# Helical minibinder variants against nucleoid-associated protein DEF61_05395

The binder covers a methionine-rich surface on DEF61_05395, a nucleoid-associated protein from Bacillota. Helical stretches near both ends of the target chain form this surface, and the 65-residue minibinder lays two helices against it.

Target sequence: MNQMQQMLMQAQKMQRELKKAHEQLEKEEFKVSKSGMVEITMLGSRVLKSISIDKDALEADNKEMLEESISLAINEAIEKINKANDEIETKITGQQGMLF

Starting binder: SRKERAIKQAIAGFKDAGEALVDHHDDNGDAPPDDGEVNRTFKRLVEDFSAALSDLRRALRELDS

Folding the sequences together gives this model.
Amino acid sequence: MNQMQQMLMQAQKMQRELKKAHEQLEKEEFKVSKSGMVEITMLGSRVLKSISIDKDALEADNKEMLEESISLAINEAIEKINKANDEIETKITGQQGMLF
Amino acid sequence: SRKERAIKQAIAGFKDAGEALVDHHDDNGDAPPDDGEVNRTFKRLVEDFSAALSDLRRALRELDS
């Protein structure tokens, strides 16, 4: 096997590992709770699976706090997903750099 | 820090070079082409990937030293 074919195989292996890890991340659930009032569940694919609101939080006086809490929870879930994706890429590409 | 940015940039470059190489190969198949643009591009992409790997290895060694 020549050097160019070895490099191609190495790149193919890395892409398969990245694809597999990314597909697993897309199915992972990311749960974020805010203020004890709201819990959202987002998949790593960034699909918002559910919003759960505590019954005691369903009062007219809480409208703006609920809206803010939901927004903050969604943004935090997205940040966690972005961080998890970055960690996957660093791990898989870093393993190639350290092993070779 | 400066070292952390260098490593993150090297990781991004290595990932991008690998993707470009694999994408080119997937688009053009396994059989070696006759002389031409496809073969020249493949060779260049392999060289880019190899160089990016070397840059990443250097960045990782500088972090540990």

Every structure and binding effect described here is computed, not measured. Each candidate is built on and compared with the working design, the best one up to that point.

## Isoleucine in place of Leu21

Isoleucine in place of the binder's Leu21 is expected to reduce affinity greatly. From the first helix, leucine rests against target Leu8 and Ala11, whereas the variant has no reliable modelled placement. The two side chains are equal in size and both hydrophobic, so isoleucine's branching next to the backbone may be the problem.

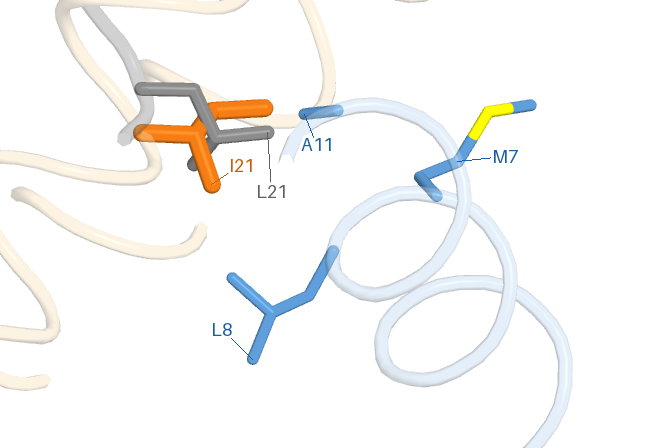
Isoleucine (orange, new) in place of Leu21 (gray, old), with target Met7, Leu8 and Ala11 in blue. Here and below, any dashes link polar atoms that lie close in one sampled model; the description keeps to bonds found in a majority of the models.

## Histidine in place of Lys8, glutamate in place of Leu21, isoleucine in place of Phe49

Introducing His8, Glu21 and Ile49 into the binder sharply reduces predicted affinity and leaves the complex uncertain. Lys8 only grazes target Asp86, but Leu21 covers a nonpolar patch and Phe49 lies against target Met7, Gln10 and Ala11. Burying a charge and removing an aromatic ring could both hurt, though their effects cannot be separated.

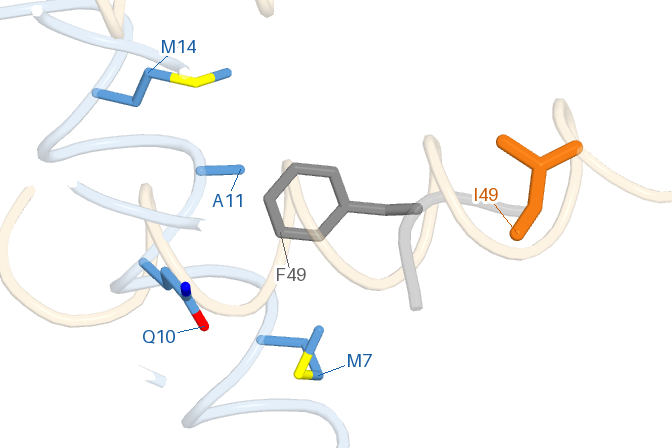
Isoleucine in place of Phe49, overlaid on the earlier pose beside target Met7, Gln10, Ala11 and Met14.

## Serine in place of Ile11, valine in place of Leu21, tyrosine in place of Arg57

A large loss of affinity is expected from Ser11, Val21 and Tyr57 together. In the working design, Ile11 meets target Thr90 and Thr93, and Arg57 hydrogen-bonds to the backbone of target Gly97 and Phe100. The candidate alters both residues along with Leu21, and yields no dependable structure to show which change matters.

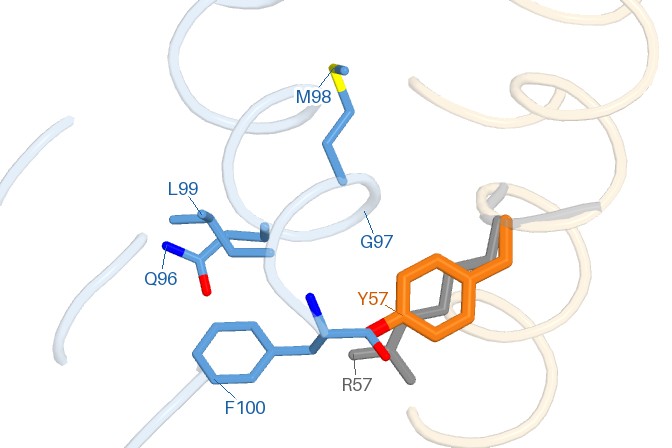
Tyrosine in place of Arg57, overlaid on the earlier pose beside target Gln96 through Phe100.

## Leucine in place of Val22

Leucine in place of the binder's Val22 is expected to reduce affinity. Valine nestles among target Ala11, Gln12 and Gln15. The variant cannot be placed with confidence, but its longer side chain plausibly crowds this close approach between helices.

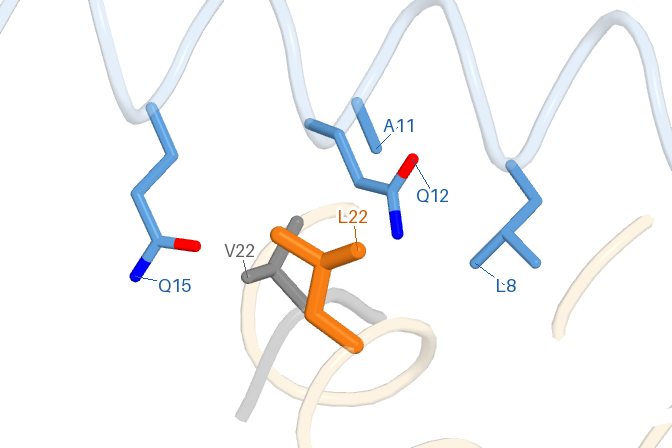
Leucine in place of Val22, with target Leu8, Ala11, Gln12 and Gln15.

## Leucine in place of Arg57

Predicted affinity falls steeply with leucine in place of Arg57, on the binder's second helix. Arginine both touches target Gly97 and Phe100 and hydrogen-bonds to their backbone. A leucine side chain cannot make such bonds, which may be why no clear binding arrangement emerges.

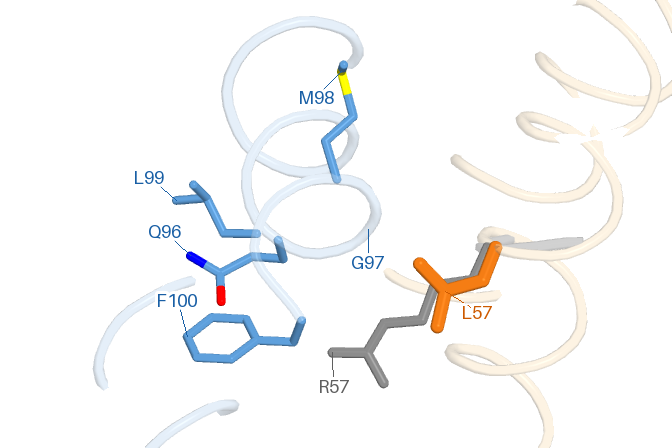
Leucine in place of Arg57, superimposed on the earlier pose near target Gly97 and Phe100.

## Phenylalanine in place of Leu21

With phenylalanine in place of Leu21, the binder is expected to lose much of its affinity. Leucine's fit against target Leu8 and Ala11 gives way to an uncertain complex. Taken with the isoleucine result, this suggests that the site selects for shape as well as hydrophobicity.

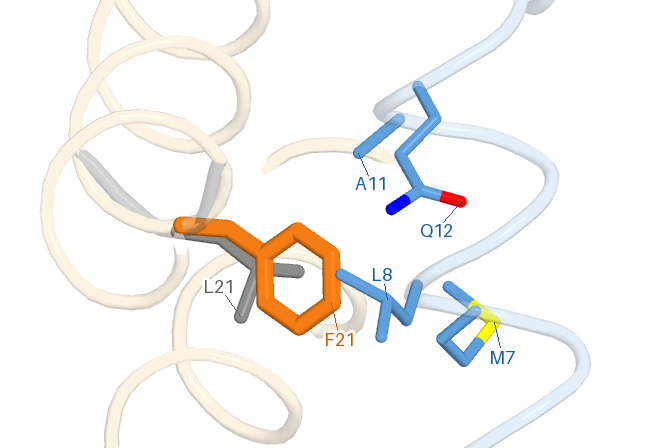
Phenylalanine in place of Leu21, overlaid on the earlier pose beside target Met7, Leu8, Ala11 and Gln12.

## Phenylalanine in place of Val22

Phenylalanine in place of the binder's Val22 strongly reduces modelled affinity. No trustworthy placement results, probably because the ring is too large for valine's space among target Ala11, Gln12 and Gln15. Crowding would also explain why it costs more than leucine does.

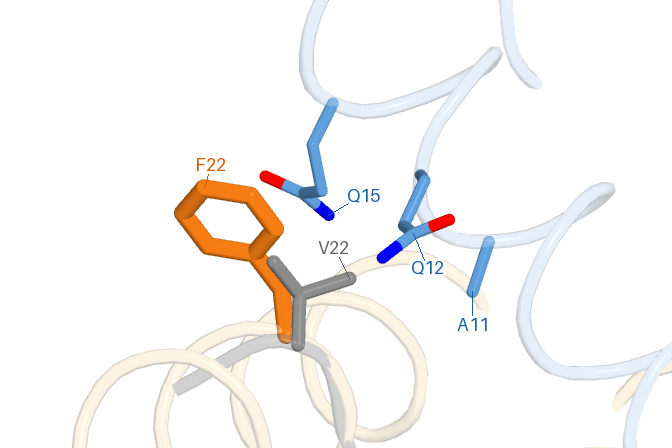
Phenylalanine in place of Val22, superimposed on the earlier pose near target Ala11, Gln12 and Gln15.

## Glutamine in place of Leu53

Glutamine in place of Leu53, on the binder's second helix, is expected to enhance affinity. Leucine only brushes target Met7, Gln10, Gln96 and Gly97. Glutamine settles against target Gly97 and Phe100, and the binder's Phe14 now reaches Gly97 too. A longer side chain with a polar tip may better suit the accessible backbone around a glycine. This candidate becomes the working design.

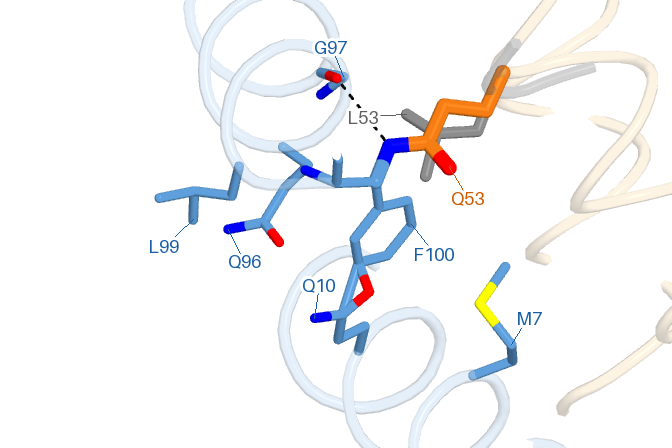
Glutamine in place of Leu53, with target Met7, Gln10, Gly97 and Phe100.

## Threonine in place of Gln53

Reduced affinity is predicted for threonine in place of the binder's Gln53. Threonine keeps the contact with target Phe100 but not with Gly97, which also loses its packing with binder Phe14 and its hydrogen bond from binder Arg57. The short side chain seems to loosen this region, and a new salt bridge between binder Lys15 and target Glu89 does not compensate. Gln53 stays.

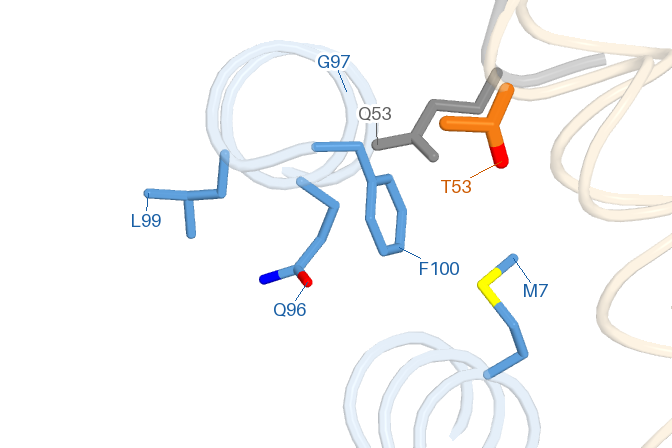
Threonine in place of Gln53, with target Met7, Gln96, Gly97 and Phe100.

## Tyrosine in place of Phe14, phenylalanine in place of Val46, leucine in place of Phe49

A binder carrying Tyr14, Phe46 and Leu49 is expected to bind far more weakly. Position 14 still meets target Met14, Thr93, Gln96 and Gly97, and position 46 still meets target Met4 and Met7. Leu49 retains target Met7 but loses Ala11 and Met14, while the hydrogen bond from binder Arg57 to target Gly97 disappears. Poorer coverage at position 49 is a plausible cause, although no mutation is isolated.

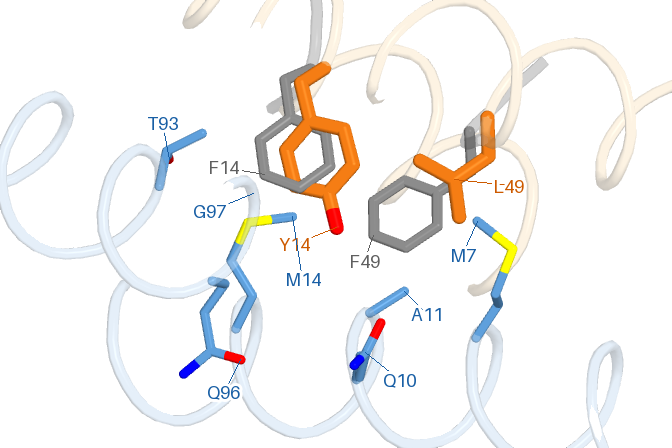
Tyrosine in place of Phe14 and leucine in place of Phe49, with target Met7, Ala11, Met14, Thr93 and Gly97.

## Histidine in place of Val22

Histidine in place of the binder's Val22 is predicted to reduce affinity severely. Where valine fits against target Ala11, Gln12 and Gln15, histidine gives no convincing complex. As with leucine and phenylalanine, excess size is the likely reason.

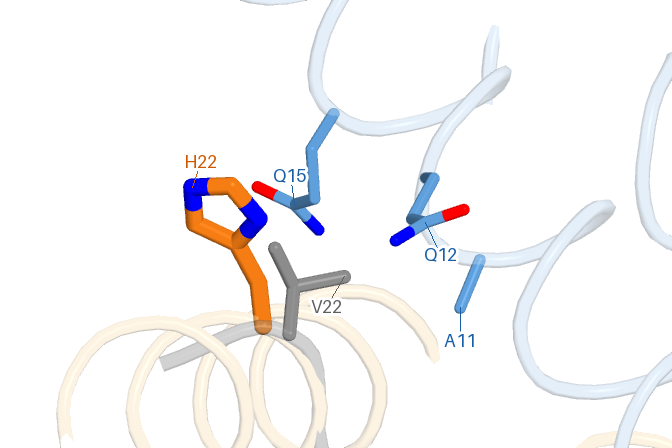
Histidine in place of Val22, overlaid on the earlier pose beside target Ala11, Gln12 and Gln15.

## Threonine in place of Gly18, serine in place of Glu19, phenylalanine in place of Leu21

Combining Thr18, Ser19 and Phe21 in the binder brings a large drop in expected affinity, with no reliable placement. Gly18 skims target Ala11, Met14 and Gln15, and Glu19 scarcely reaches Gln15. Threonine might crowd the target helix, but Phe21 is already very costly alone, so the other mutations cannot be judged.

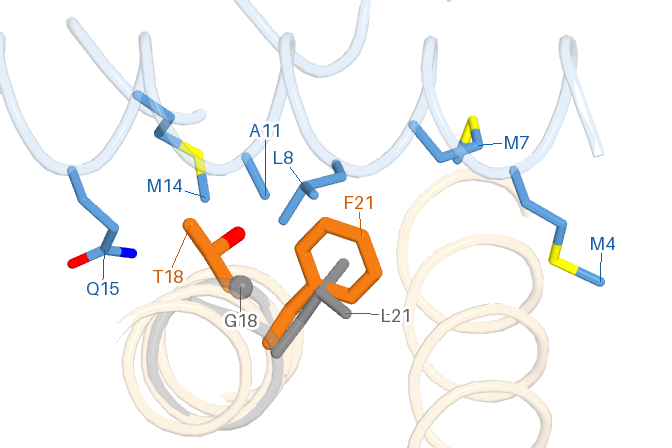
Phenylalanine in place of Leu21 and threonine in place of Gly18, overlaid on the earlier pose near target Leu8, Ala11, Met14 and Gln15.

## Alanine in place of Ile11, leucine in place of Gly29, arginine in place of Gln53

Together, Ala11, Leu29 and Arg53 in the binder are expected to enhance affinity. Arginine keeps target Gly97, exchanges Phe100 for Met7, and adds a hydrogen bond to target Gln10. The binder's Ala11 holds target Thr90 but loses Thr93, and its Lys8 now lies against target Asp86. Position 29, in the loop, makes no lasting contact before or after.

Arginine's reach across both target segments is an appealing explanation, but its share of the gain is untested. All three mutations enter the working design.

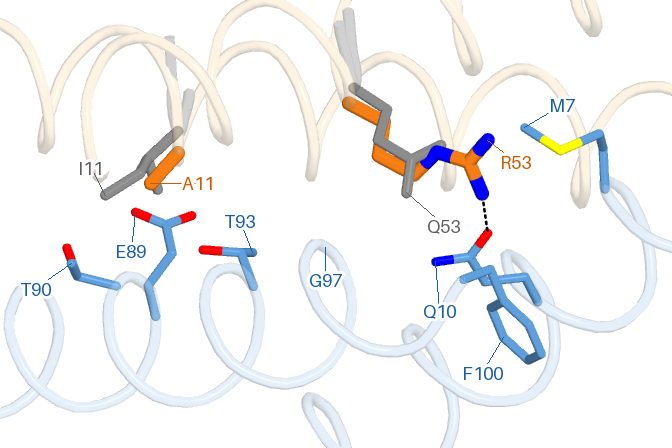
Arginine in place of Gln53 and alanine in place of Ile11, with target Met7, Gln10, Thr90, Thr93 and Gly97.

## Tyrosine in place of Leu60

Tyrosine in place of the binder's Leu60 leaves predicted affinity about the same. The ring keeps leucine's contact with target Met98 and adds Gly94. There appears to be room here but little reward for filling it, and Leu60 is retained.

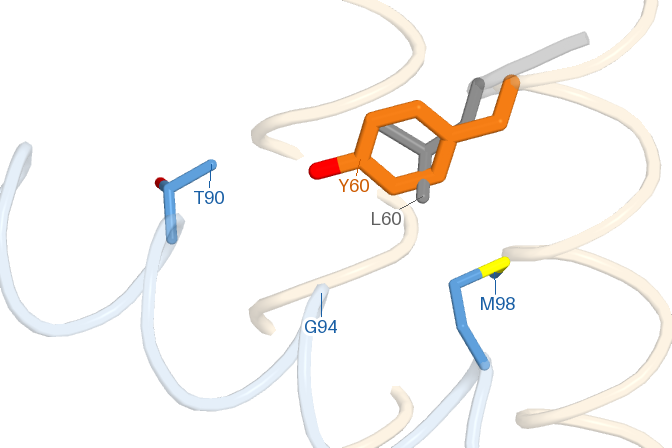
Tyrosine in place of Leu60, with target Thr90, Gly94 and Met98.

## Leucine in place of Ala11

Little change in affinity is expected from leucine in place of the binder's Ala11. Leucine reaches target Thr93 as well as Thr90, but binder Lys8 loses its packing and salt bridge with target Asp86. These changes may offset each other. The working design keeps alanine.

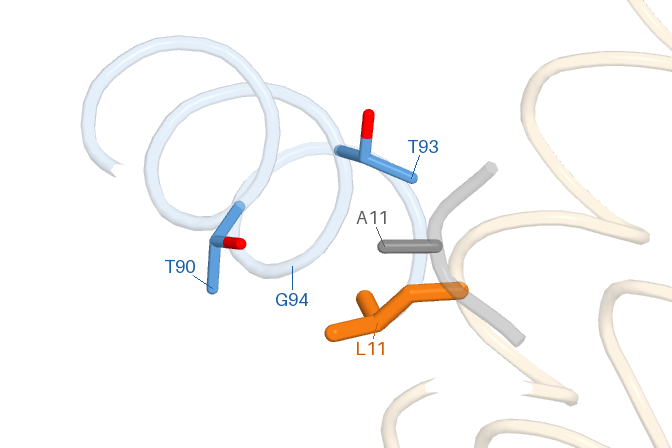
Leucine in place of binder Ala11, with target Thr90, Thr93 and Gly94.

## Leucine in place of Ile7

Leucine in place of Ile7, early in the binder's first helix, is essentially neutral for modelled affinity. A glancing contact with target Thr90 becomes firmer, apparently too small a gain to matter. The mutation is not carried forward.

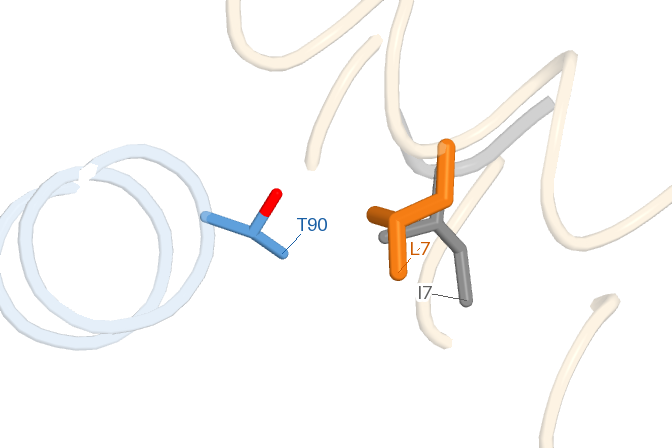
Leucine in place of Ile7, with target Thr90.

## Proline in place of Leu60

Affinity is expected to hold roughly steady with proline in place of the binder's Leu60. Position 60 lets go of target Met98, and binder Arg57 picks it up. Proline usually disrupts helices, but may be tolerated this near the chain's end. The working design is unchanged.

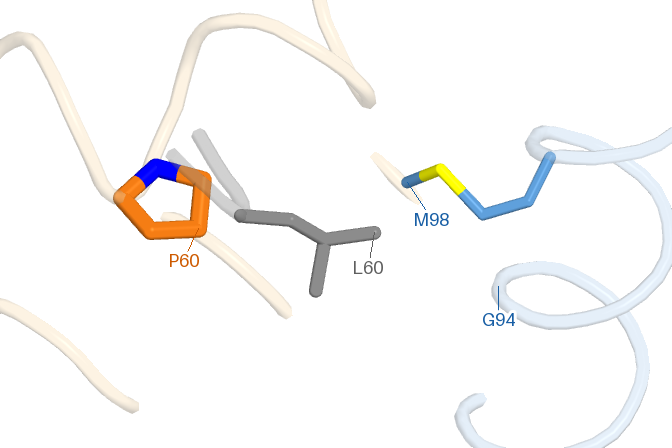
Proline in place of Leu60, with target Gly94 and Met98.

## Tyrosine in place of Ile7

Tyrosine in place of the binder's Ile7 is expected to enhance affinity. It rests on target Thr90, which isoleucine hardly reaches. Binder Ala11 gains target Thr93 and binder Arg57 gains target Met98, while binder Lys8 loses its packing and salt bridge with target Asp86. Leucine also reaches Thr90 without benefit, so the broad ring or a small shift in seating may be responsible. The mutation is kept.

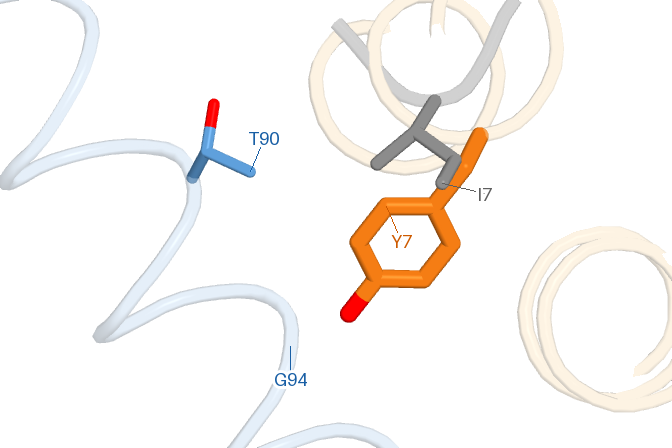
Tyrosine in place of Ile7, with target Thr90 and Gly94.

## The design with Tyr7, Ala11, Leu29 and Arg53

The best design overall carries these four mutations. Its interface is modelled with confidence, and its predicted affinity is far above that of the starting binder.

Final binder: SRKERAYKQAAAGFKDAGEALVDHHDDNLDAPPDDGEVNRTFKRLVEDFSAARSDLRRALRELDS

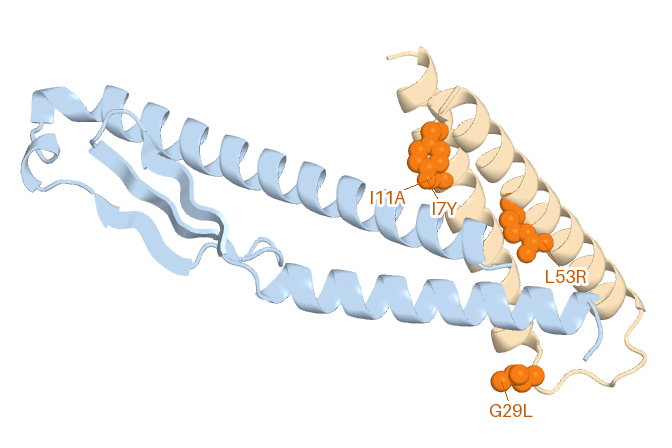
The final complex, with the target in pale blue, the binder in pale orange and the side chains that differ from the start as orange spheres.

## What this target wants from a binder

The predictions favor a closely fitted hydrophobic face over target Met4, Met7, Leu8, Ala11 and Met14, supplied by binder Phe14, Leu21, Val22, Phe42, Val46 and Phe49. Shape appears to matter: position 21 prefers leucine to isoleucine or phenylalanine, and position 22 prefers compact valine to every larger residue tried.

Near the target's C-terminus, they favor long side chains that donate hydrogen bonds, with binder Arg57 engaging the backbone of target Gly97 and Phe100. Binder position 53 does well with glutamine, and the best design has arginine there, reaching target Gln10. At the edges, tyrosine is favored at binder position 7, while positions 11 and 60 tolerate some variety.

The changes to avoid, by these predictions, are reshaping the binder's Leu21, enlarging Val22, shortening position 53 to threonine and making Arg57 nonpolar. Shrinking Phe49 also looks risky, although it is tested only alongside other mutations.